# Designing a minibinder for TnpV

The target is the TnpV protein from Bacillota.

Target sequence: MERVIIGKKEYYEENGVYTPVVKETSFEELGGTYLMEGDYLLPNMELETTEAKPIGKYGSLRLMYLMKNNKVLYNSLSIQGKLQQHLVEINERANERLEKTIKQMMETYEVTENLKENNQMEWVRQVNNIKAMCEEVIYEEMIYA

Starting binder: SSLSLESFSEYMKALMPEISDEEVEKVYDILKKYKGFKNSSPAQIVKFGLAILESIKNTEKNQ

Co-folded model of the target and the binder:
């Protein structure tokens, strides 16, 4: 095991694996090591493959909102290991609410099978308008809150 | 599906507004080579992207 300096940091090197002498990041504090690939030390890890639920459209929008507009909450959820869970939950709740609200609005505006049979273009137009209105509420109340 | 370069760039710039397009693309090309990239969450990909960027900058500081 040798000590080497690469860039501004010192590492223990053994069998091509580099361990920082002074741990500076959460990755390093958890035992993270590095491999030399070409001219760069790169994290010695695999990205986790998971069959966990994807964060979906609304989870992705929520993630962007937190990263850009609420870094305190973003960092808090990330440190607690709850960020993935939050994003999945937001996506599931948003889709569930959207489905319910669309059904309610279709009843209220009398967007029916009879309309579809008698004027299919108007039926499509009304459904699309309803979806857009319902989604706007989802954005305001769940994603950008 | 896997996180696109465009989406990755948007996330990285949200966290580091000064990051260049060249840096984003370099980090993304490295990330694509990691096993699990296609099935990892956007949040984890961005977290590792920041770690890769930091490693690249540390290694390039040879002076």
């Amino acid at each position: 095991m040798e000590r080497v300096i690469i860039g501004k940091k010192e590492y223990y090197e053994e069998n091509g694996v580099y361990t920082p002498v002074v741990k500076e990041t959460s990755f390093e504090e958890l035992g993270g090591t590095y491999l030399m690939e070409g001219d760069y030390l790169l994290p010695n890890m695999e990205l986790e493959t998971t069959e966990a639920k994807p964060i979906g459209k609304y989870g992705s929008l929520r993630l962007m909102y937190l990263m850009k507009n609420n870094k305190v909450l973003y960092n808090s959820l990330s440190i607690q290991g709850k960020l993935q869970q939050h994003l999945v939950e937001i996506n599931e709740r948003a889709n569930e609410r959207l489905e319910k609200t669309i059904k309610q609005m279709m009843e209220t505006y009398e967007v029916t099978e009879n309309l579809k049979e008698n004027n299919q273009m108007e039926w499509v137009r009304q459904v699309n308008n309803i979806k857009a209105m319902c989604e706007e509420v989802i954005y305001e109340e769940m994603i950008y809150a | 599906s896997s996180l696109s370069l465009e989406s990755f760039s948007e996330y990285m710039k949200a966290l580091m507004p000064e990051i260049s397009d060249e840096e984003v693309e370099k980090v993304y090309d490295i990330l694509k080579k990691y096993k699990g990239f296609k099935n990892s969450s956007p949040a984890q990909i961005v977290k590792f992207g920041l770690a890769i960027l930091e490693s690249i900058k540390n290694t390039e500081k040879n002076q």

All structures and binding outcomes here are computed predictions, and none has been measured.

## Trial 1: L31M/I52M

Does L31M/I52M in the binder favour or disfavour binding?

It is predicted to do neither, so the starting design remains the incumbent, the best design so far. The substitutions put flexible methionines in place of branched hydrophobic residues in helices 2 and 3. Neither design can be placed reliably on the target, so there are no contacts to interpret.

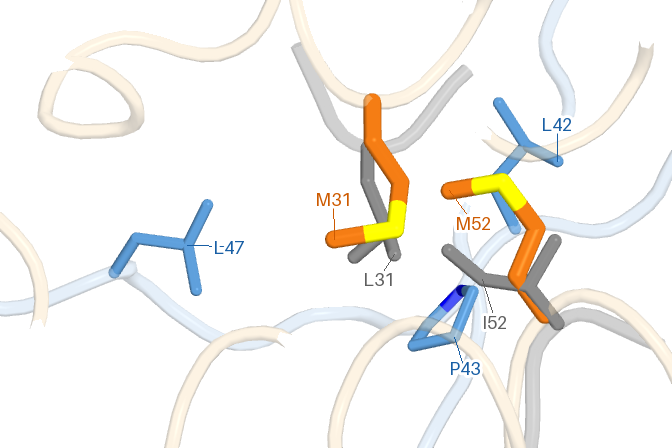
Binder substitutions L31M and I52M near target L42, P43 and L47, with old side chains gray, new ones orange and target residues blue. Throughout, dashed lines are the polar contacts of just the one model drawn; the discussion ignores those that don't recur across predictions.

## Trial 2: G36D/I56M

Does G36D/I56M hold the target more firmly than the incumbent does?

No, the prediction is about the same, and the starting design stays. A loop glycine becomes an acidic aspartate and a helix 3 isoleucine becomes methionine, but where the binder sits remains uncertain.

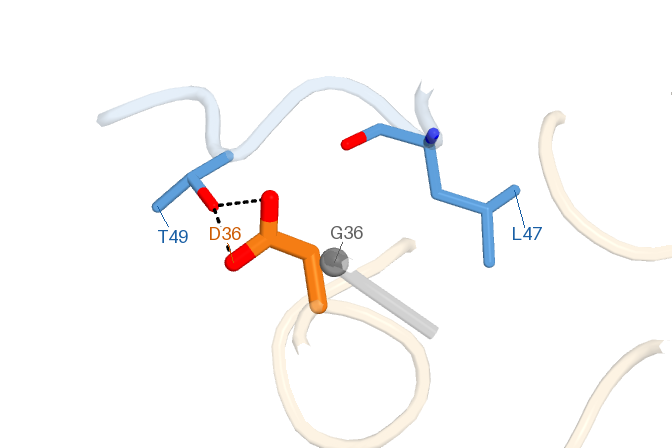
Binder substitution G36D beside target L47 and T49.

## Trial 3: A43P/T59F

Is A43P/T59F a gain or a loss for binding?

It is a large predicted gain, and this variant becomes the incumbent. The binder now has a well-defined placement, with both new helix 3 residues on the target. Binder P43 rests against target L63, L83 and L87, while binder F59 lies against target I6, D39, Y40 and L41.

Proline near the start of a helix may steady the backbone while offering a nonpolar ring to the leucines, and phenylalanine offers more hydrophobic surface than threonine. Because they arrive together, neither can be given the credit here.

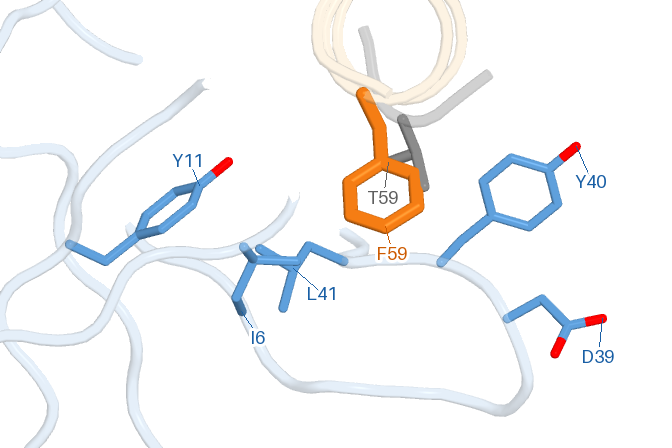
Binder substitution T59F among target I6, Y11, D39, Y40 and L41.

## Trial 4: Y34F

In the model, does Y34F tighten or loosen the complex?

Neither, so the incumbent stays. Binder Y34, in a loop, hydrogen-bonds to the backbone of target P43. Phenylalanine lacks the hydroxyl and only grazes target P43, M45 and L47, and binder E54 also stops packing against target S26. The tyrosine's hydrogen bond appears dispensable.

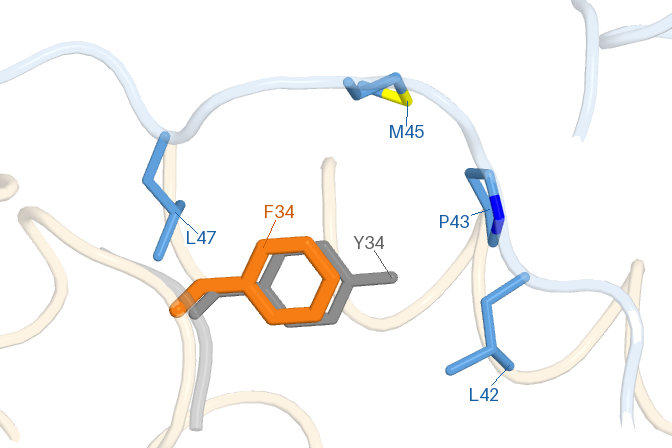
Binder substitution Y34F near target L42, P43, M45 and L47.

## Trial 5: P43A/V46I

How does P43A/V46I alter the interaction with the target?

The predicted interaction is diminished, and the pair is dropped. In helix 3, binder P43 meets target L63, L83 and L87, whereas alanine only brushes L83. Binder V46 packs against target M67, whereas the larger isoleucine makes only glancing contact with M67 and Y74.

Nearby, binder S41 loses its hydrogen bond to target Q84, and binder P42 leaves target I55. The start of the helix seems less well seated, though either substitution could be responsible.

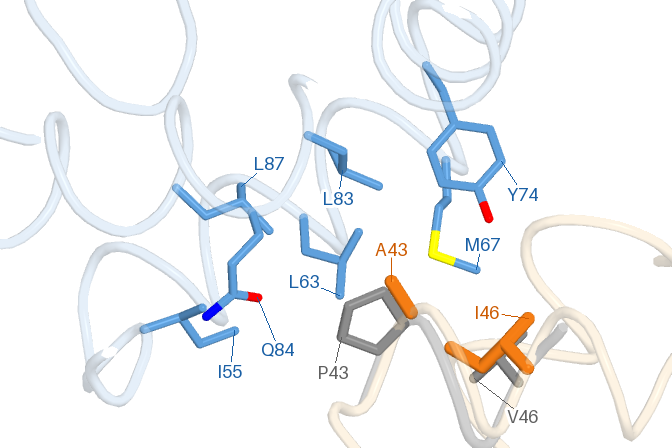
Binder substitutions P43A and V46I with target I55, L63, M67, Y74, L83, Q84 and L87.

## Trial 6: L15A

Does L15A favour or disfavour binding?

It does neither in the prediction, and leucine is retained. Binder L15, in helix 1, lies against target M67 and Y74, while alanine scarcely reaches M67 and K71. Binder V46 also loses target M67.

New contacts may compensate: binder Y11 hydrogen-bonds to target S60, and binder A14 and Q44 meet target M64 and L47, respectively.

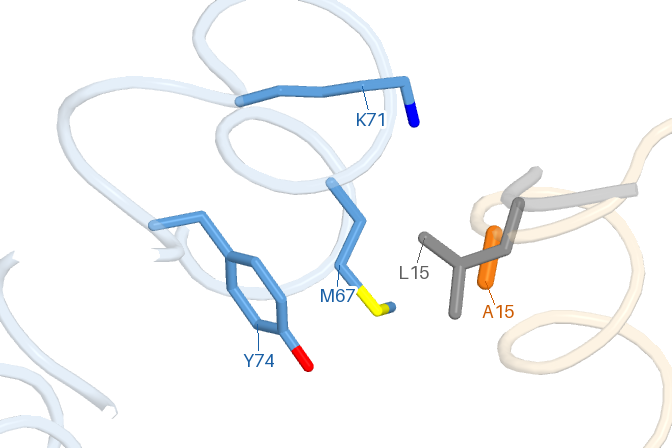
Binder substitution L15A facing target M67, K71 and Y74.

## Trial 7: A51I/F59T

Does A51I/F59T leave the target more firmly bound?

No, about as firmly in the model, so the incumbent stands. In helix 3, binder I51 keeps alanine's contact with target F27 and adds target P43. Binder T59 still meets target I6 and L41 but gives up D39 and Y40. The binder's loop gains contacts along target M45 to L47, while binder E54 loses those with target T25 and S26.

The aromatic ring at binder position 59 therefore seems inessential, although A51I could be masking the cost of removing it.

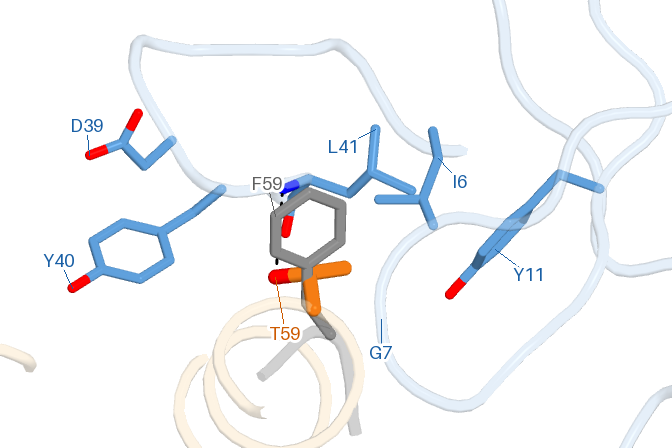
Binder substitution F59T among target I6, G7, Y11, D39, Y40 and L41.

## Trial 8: S55L

Is S55L a gain or a loss for binding?

It is a large computed loss, and serine stays. Binder S55, in helix 3, fits against target Y34 and P43, and leucine keeps only P43. Its helix neighbours suffer too, with binder I52 losing target P43 and binder E54 losing target T25.

Added contacts elsewhere, including a salt bridge from binder K33 to target E37, do not make up for this. Leucine is probably too bulky for a spot where the helix runs close to the target.

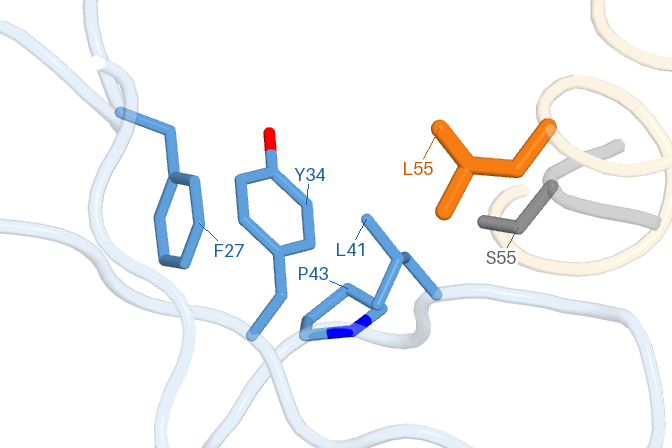
Binder substitution S55L beside target F27, Y34, L41 and P43.

## Trial 9: F37H/F48Q

Does F37H/F48Q tighten or loosen the modelled complex?

It loosens the modelled complex and is not kept. Binder F37, in the loop, rests on target L47, which histidine hardly touches. Binder F48, in helix 3, covers target P43, M45 and L47, while glutamine loses P43.

Binder Y34, A51 and I52 all gain contact with target M45, yet this nonpolar stretch seems to prefer hydrophobic partners. The cost cannot be divided between the two polar replacements.

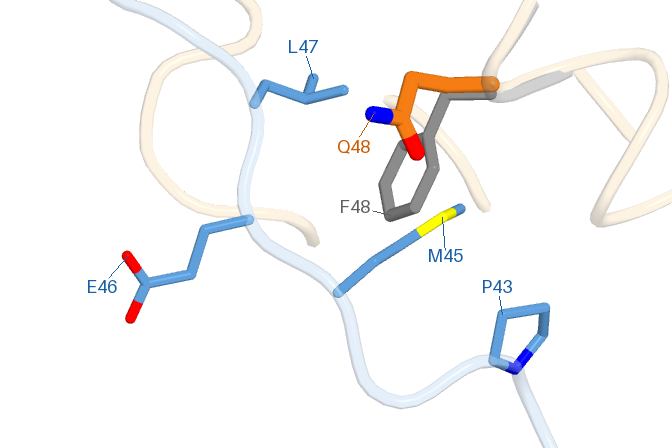
Binder substitution F48Q against target P43, M45, E46 and L47.

## Trial 10: E54D/I56V

What does E54D/I56V do to the interaction?

It leaves the predicted interaction essentially unaltered, and the incumbent remains. Both substitutions shorten helix 3 side chains. Binder E54 packs against target T25 and S26 and hydrogen-bonds to the backbone of S26 and F27, whereas aspartate makes no lasting contact. Valine preserves the contact of binder I56 with target Y40.

Binder S55 also loses target Y34, and binder N58 loses its hydrogen bonds to target K9 and E24. The contacts do not explain why these losses are tolerated.

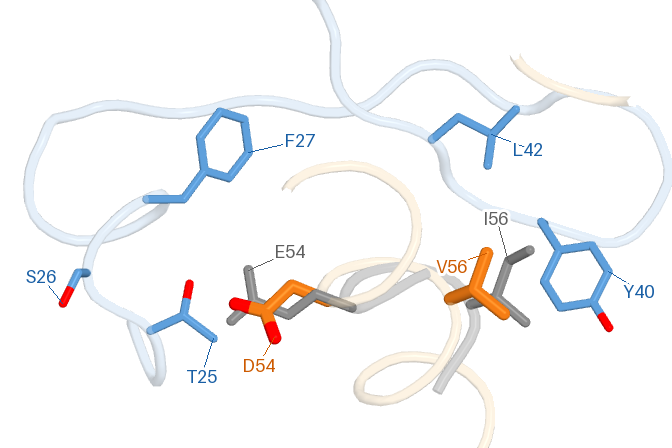
Binder substitutions E54D and I56V with target T25, S26, F27, Y40 and L42.

## Trial 11: E10W/G36I

Does E10W/G36I favour or disfavour binding?

It strongly disfavours predicted binding and is discarded. In the incumbent, binder E10 in helix 1 only grazes target M64, and binder G36 in the loop only grazes target L47 and T49. With both enlarged, the binder no longer has a reliable placement.

Tryptophan might crowd the interface, or isoleucine might prevent a loop shape that glycine allows, but this trial cannot separate the two.

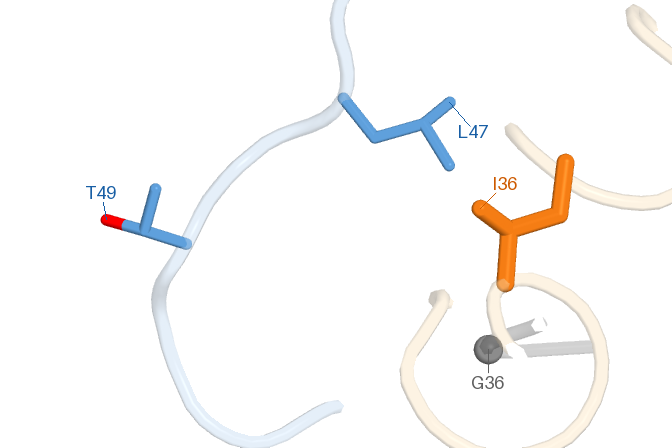
Binder substitution G36I near target L47 and T49.

## Trial 12: E22S

Is the target held more firmly with E22S?

No, it is expected to be held about as firmly, and the substitution is not carried forward. Neither glutamate nor serine at this helix 2 position makes a persistent target contact, which probably explains why removing the charge matters so little.

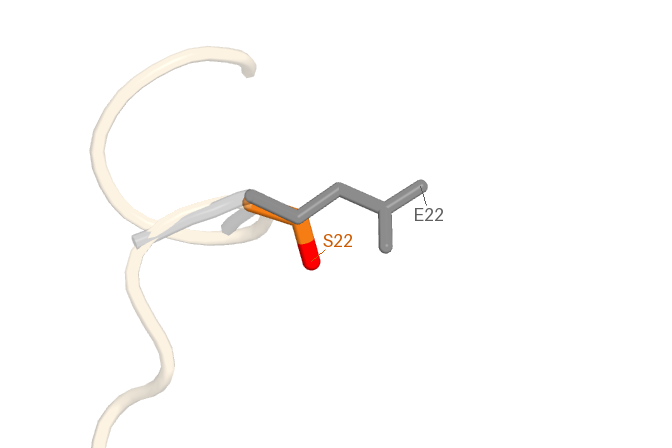
Binder substitution E22S, with no target residue close enough to draw.

## Trial 13: F48L

Is F48L a gain or a loss for binding?

It is a predicted gain, and F48L joins A43P/T59F in the new incumbent. Leucine in helix 3 touches the same target residues as phenylalanine: P43, M45 and L47. The differences lie elsewhere, as binder Y34 gains packing against target M45 and binder K35 forms a backbone-to-backbone hydrogen bond with target L47. Binder P43 gives up target L63.

A smaller side chain that is still hydrophobic may let the loop settle closer. Glutamine, in trial 9, is also smaller but lacks that nonpolar character.

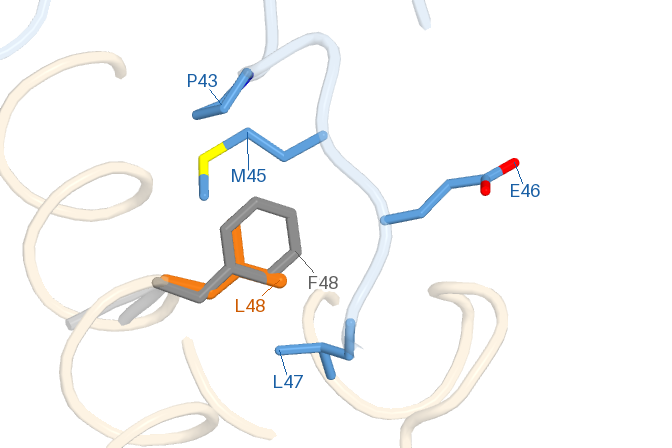
Binder substitution F48L against target P43, M45, E46 and L47.

## Trial 14: V46S/E54H

In the model, does V46S/E54H tighten or loosen the complex?

It loosens the modelled complex greatly, so the incumbent stays. In helix 3, binder V46 lies against target M67, and binder E54 touches target T25 and hydrogen-bonds to the backbone of S26 and F27. The variant has no dependable placement.

Serine removes hydrophobic surface and histidine removes a carboxylate suited to backbone NH groups, so either or both could be the cause.

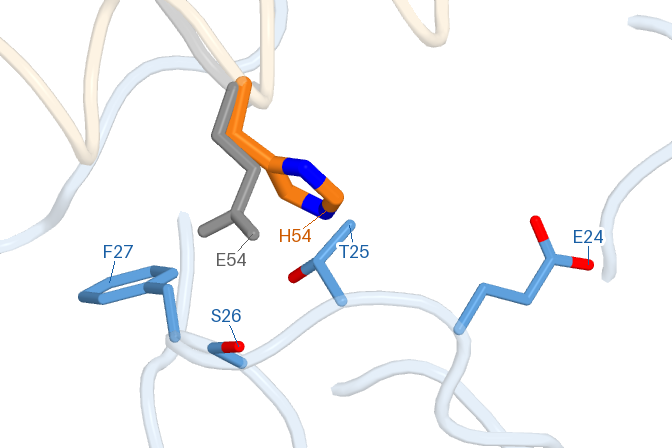
Binder substitution E54H, laid onto the earlier design's pose, near target E24, T25, S26 and F27.

## Trial 15: S55I

How does S55I change the interaction?

The computed interaction is diminished, and serine is again retained. Isoleucine keeps target P43 and trades target Y34 for Y40, L41 and L42. Binder K33 and K35 gain salt bridges to target E37 and E46.

However, binder A51, I52 and E54 lose their packing against target F27, P43 and T25, respectively. As with leucine, extra bulk seems to displace the neighbouring part of helix 3, so a residue can touch more of the target while the design fares worse.

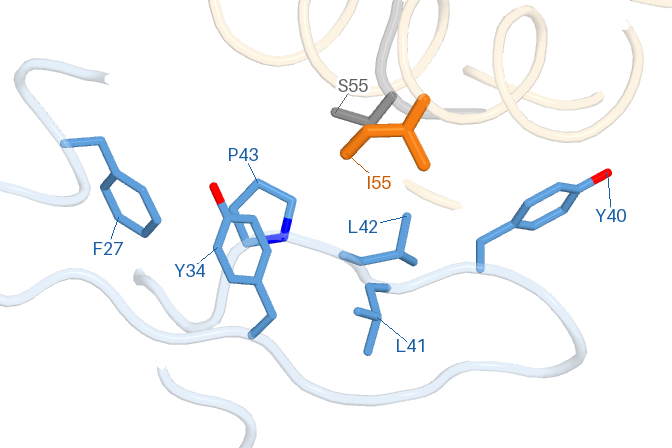
Binder substitution S55I among target F27, Y34, Y40, L41, L42 and P43.

## Trial 16: K47N/L48F

Does K47N/L48F favour or disfavour binding?

It is predicted to disfavour binding strongly and is dropped. Binder K47, in helix 3, hydrogen-bonds to the backbone of target S78, while the shorter asparagine finds no stable partner. Phenylalanine still covers target P43, M45 and L47, but the loop contacts gained in trial 13 disappear, and binder A51 loses target F27.

Undoing F48L should account for part of the loss. Its larger size suggests that losing lysine's reach adds a further cost.

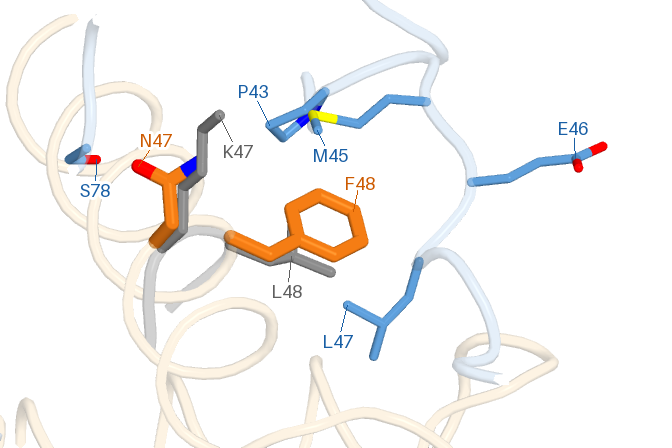
Binder substitutions K47N and L48F with target P43, M45, E46, L47 and S78.

## Trial 17: L15Q/I52T

Does L15Q/I52T hold the target more firmly than the incumbent does?

No, less firmly by prediction, and the pair is set aside. In helix 1, binder Q15 keeps target M67 but loses Y74. In helix 3, binder T52 meets target P43, as isoleucine does. Binder Y34 loses target M45, and binder K35 loses its backbone bond to target L47.

Both substitutions bring polar groups to nonpolar contacts. The tolerance of L15A hints that I52T matters more, but glutamine need not behave like alanine.

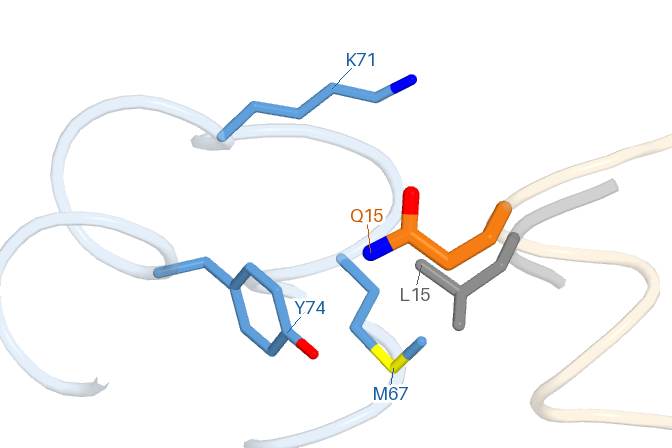
Binder substitution L15Q facing target M67, K71 and Y74.

## Trial 18: L15M/E54K

Is L15M/E54K a gain or a loss for binding?

It is a large predicted loss, and the incumbent stands. Methionine preserves the contacts of binder L15 with target M67 and Y74, while lysine loses the hold of binder E54 on target T25, S26 and F27. Binder A51, I52 and S55 also part from target F27, P43 and Y34, respectively.

E54K is the likelier cause, though it is not tested alone. Aspartate loses the same direct contacts in trial 10 without penalty, so the reversed charge may matter more than the missing hydrogen bonds.

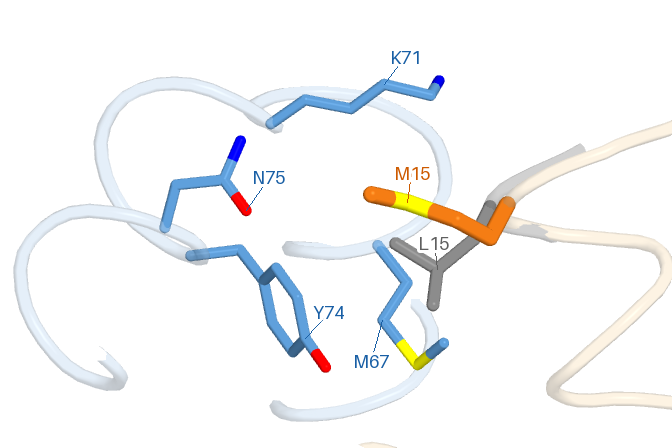
Binder substitution L15M near target M67, K71, Y74 and N75.

## Which design comes out best?

The incumbent from trial 13, carrying A43P/F48L/T59F, is predicted to bind far better than the starting design, and its interface is modelled with confidence.

Final binder: SSLSLESFSEYMKALMPEISDEEVEKVYDILKKYKGFKNSSPPQIVKLGLAILESIKNFEKNQ

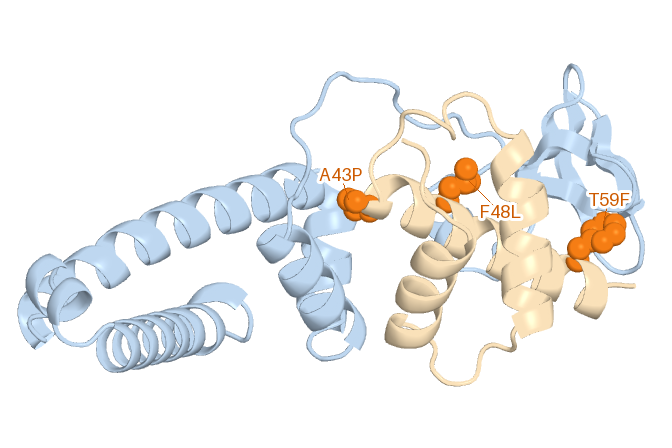
The whole final complex, with the target pale blue, the binder pale orange and the side chains that differ from the start as orange spheres.

## What does this target want from a binder?

The predictions favour an interface built mainly on binder helix 3. Near its start they favour proline at 43 against target L83 and L87, valine at 46 against target M67, and a long lysine at 47 reaching the backbone of target S78, although this evidence comes from paired substitutions. The clearest preferences, from single substitutions, are leucine over phenylalanine at binder 48, against target P43, M45 and L47, and a small serine over bulky hydrophobic residues at binder 55.

Less certainly, the models favour hydrophobic residues at binder 37 and 52 and an acidic one at 54. Binder F59 covers target I6, Y40 and L41 but may be replaceable, and binder Y34F, L15A and E22S are all tolerated.

The predictions argue against leucine or isoleucine at binder 55, polar replacements at the nonpolar contacts, lysine or histidine at binder 54, and enlarging binder 10 and 36 together.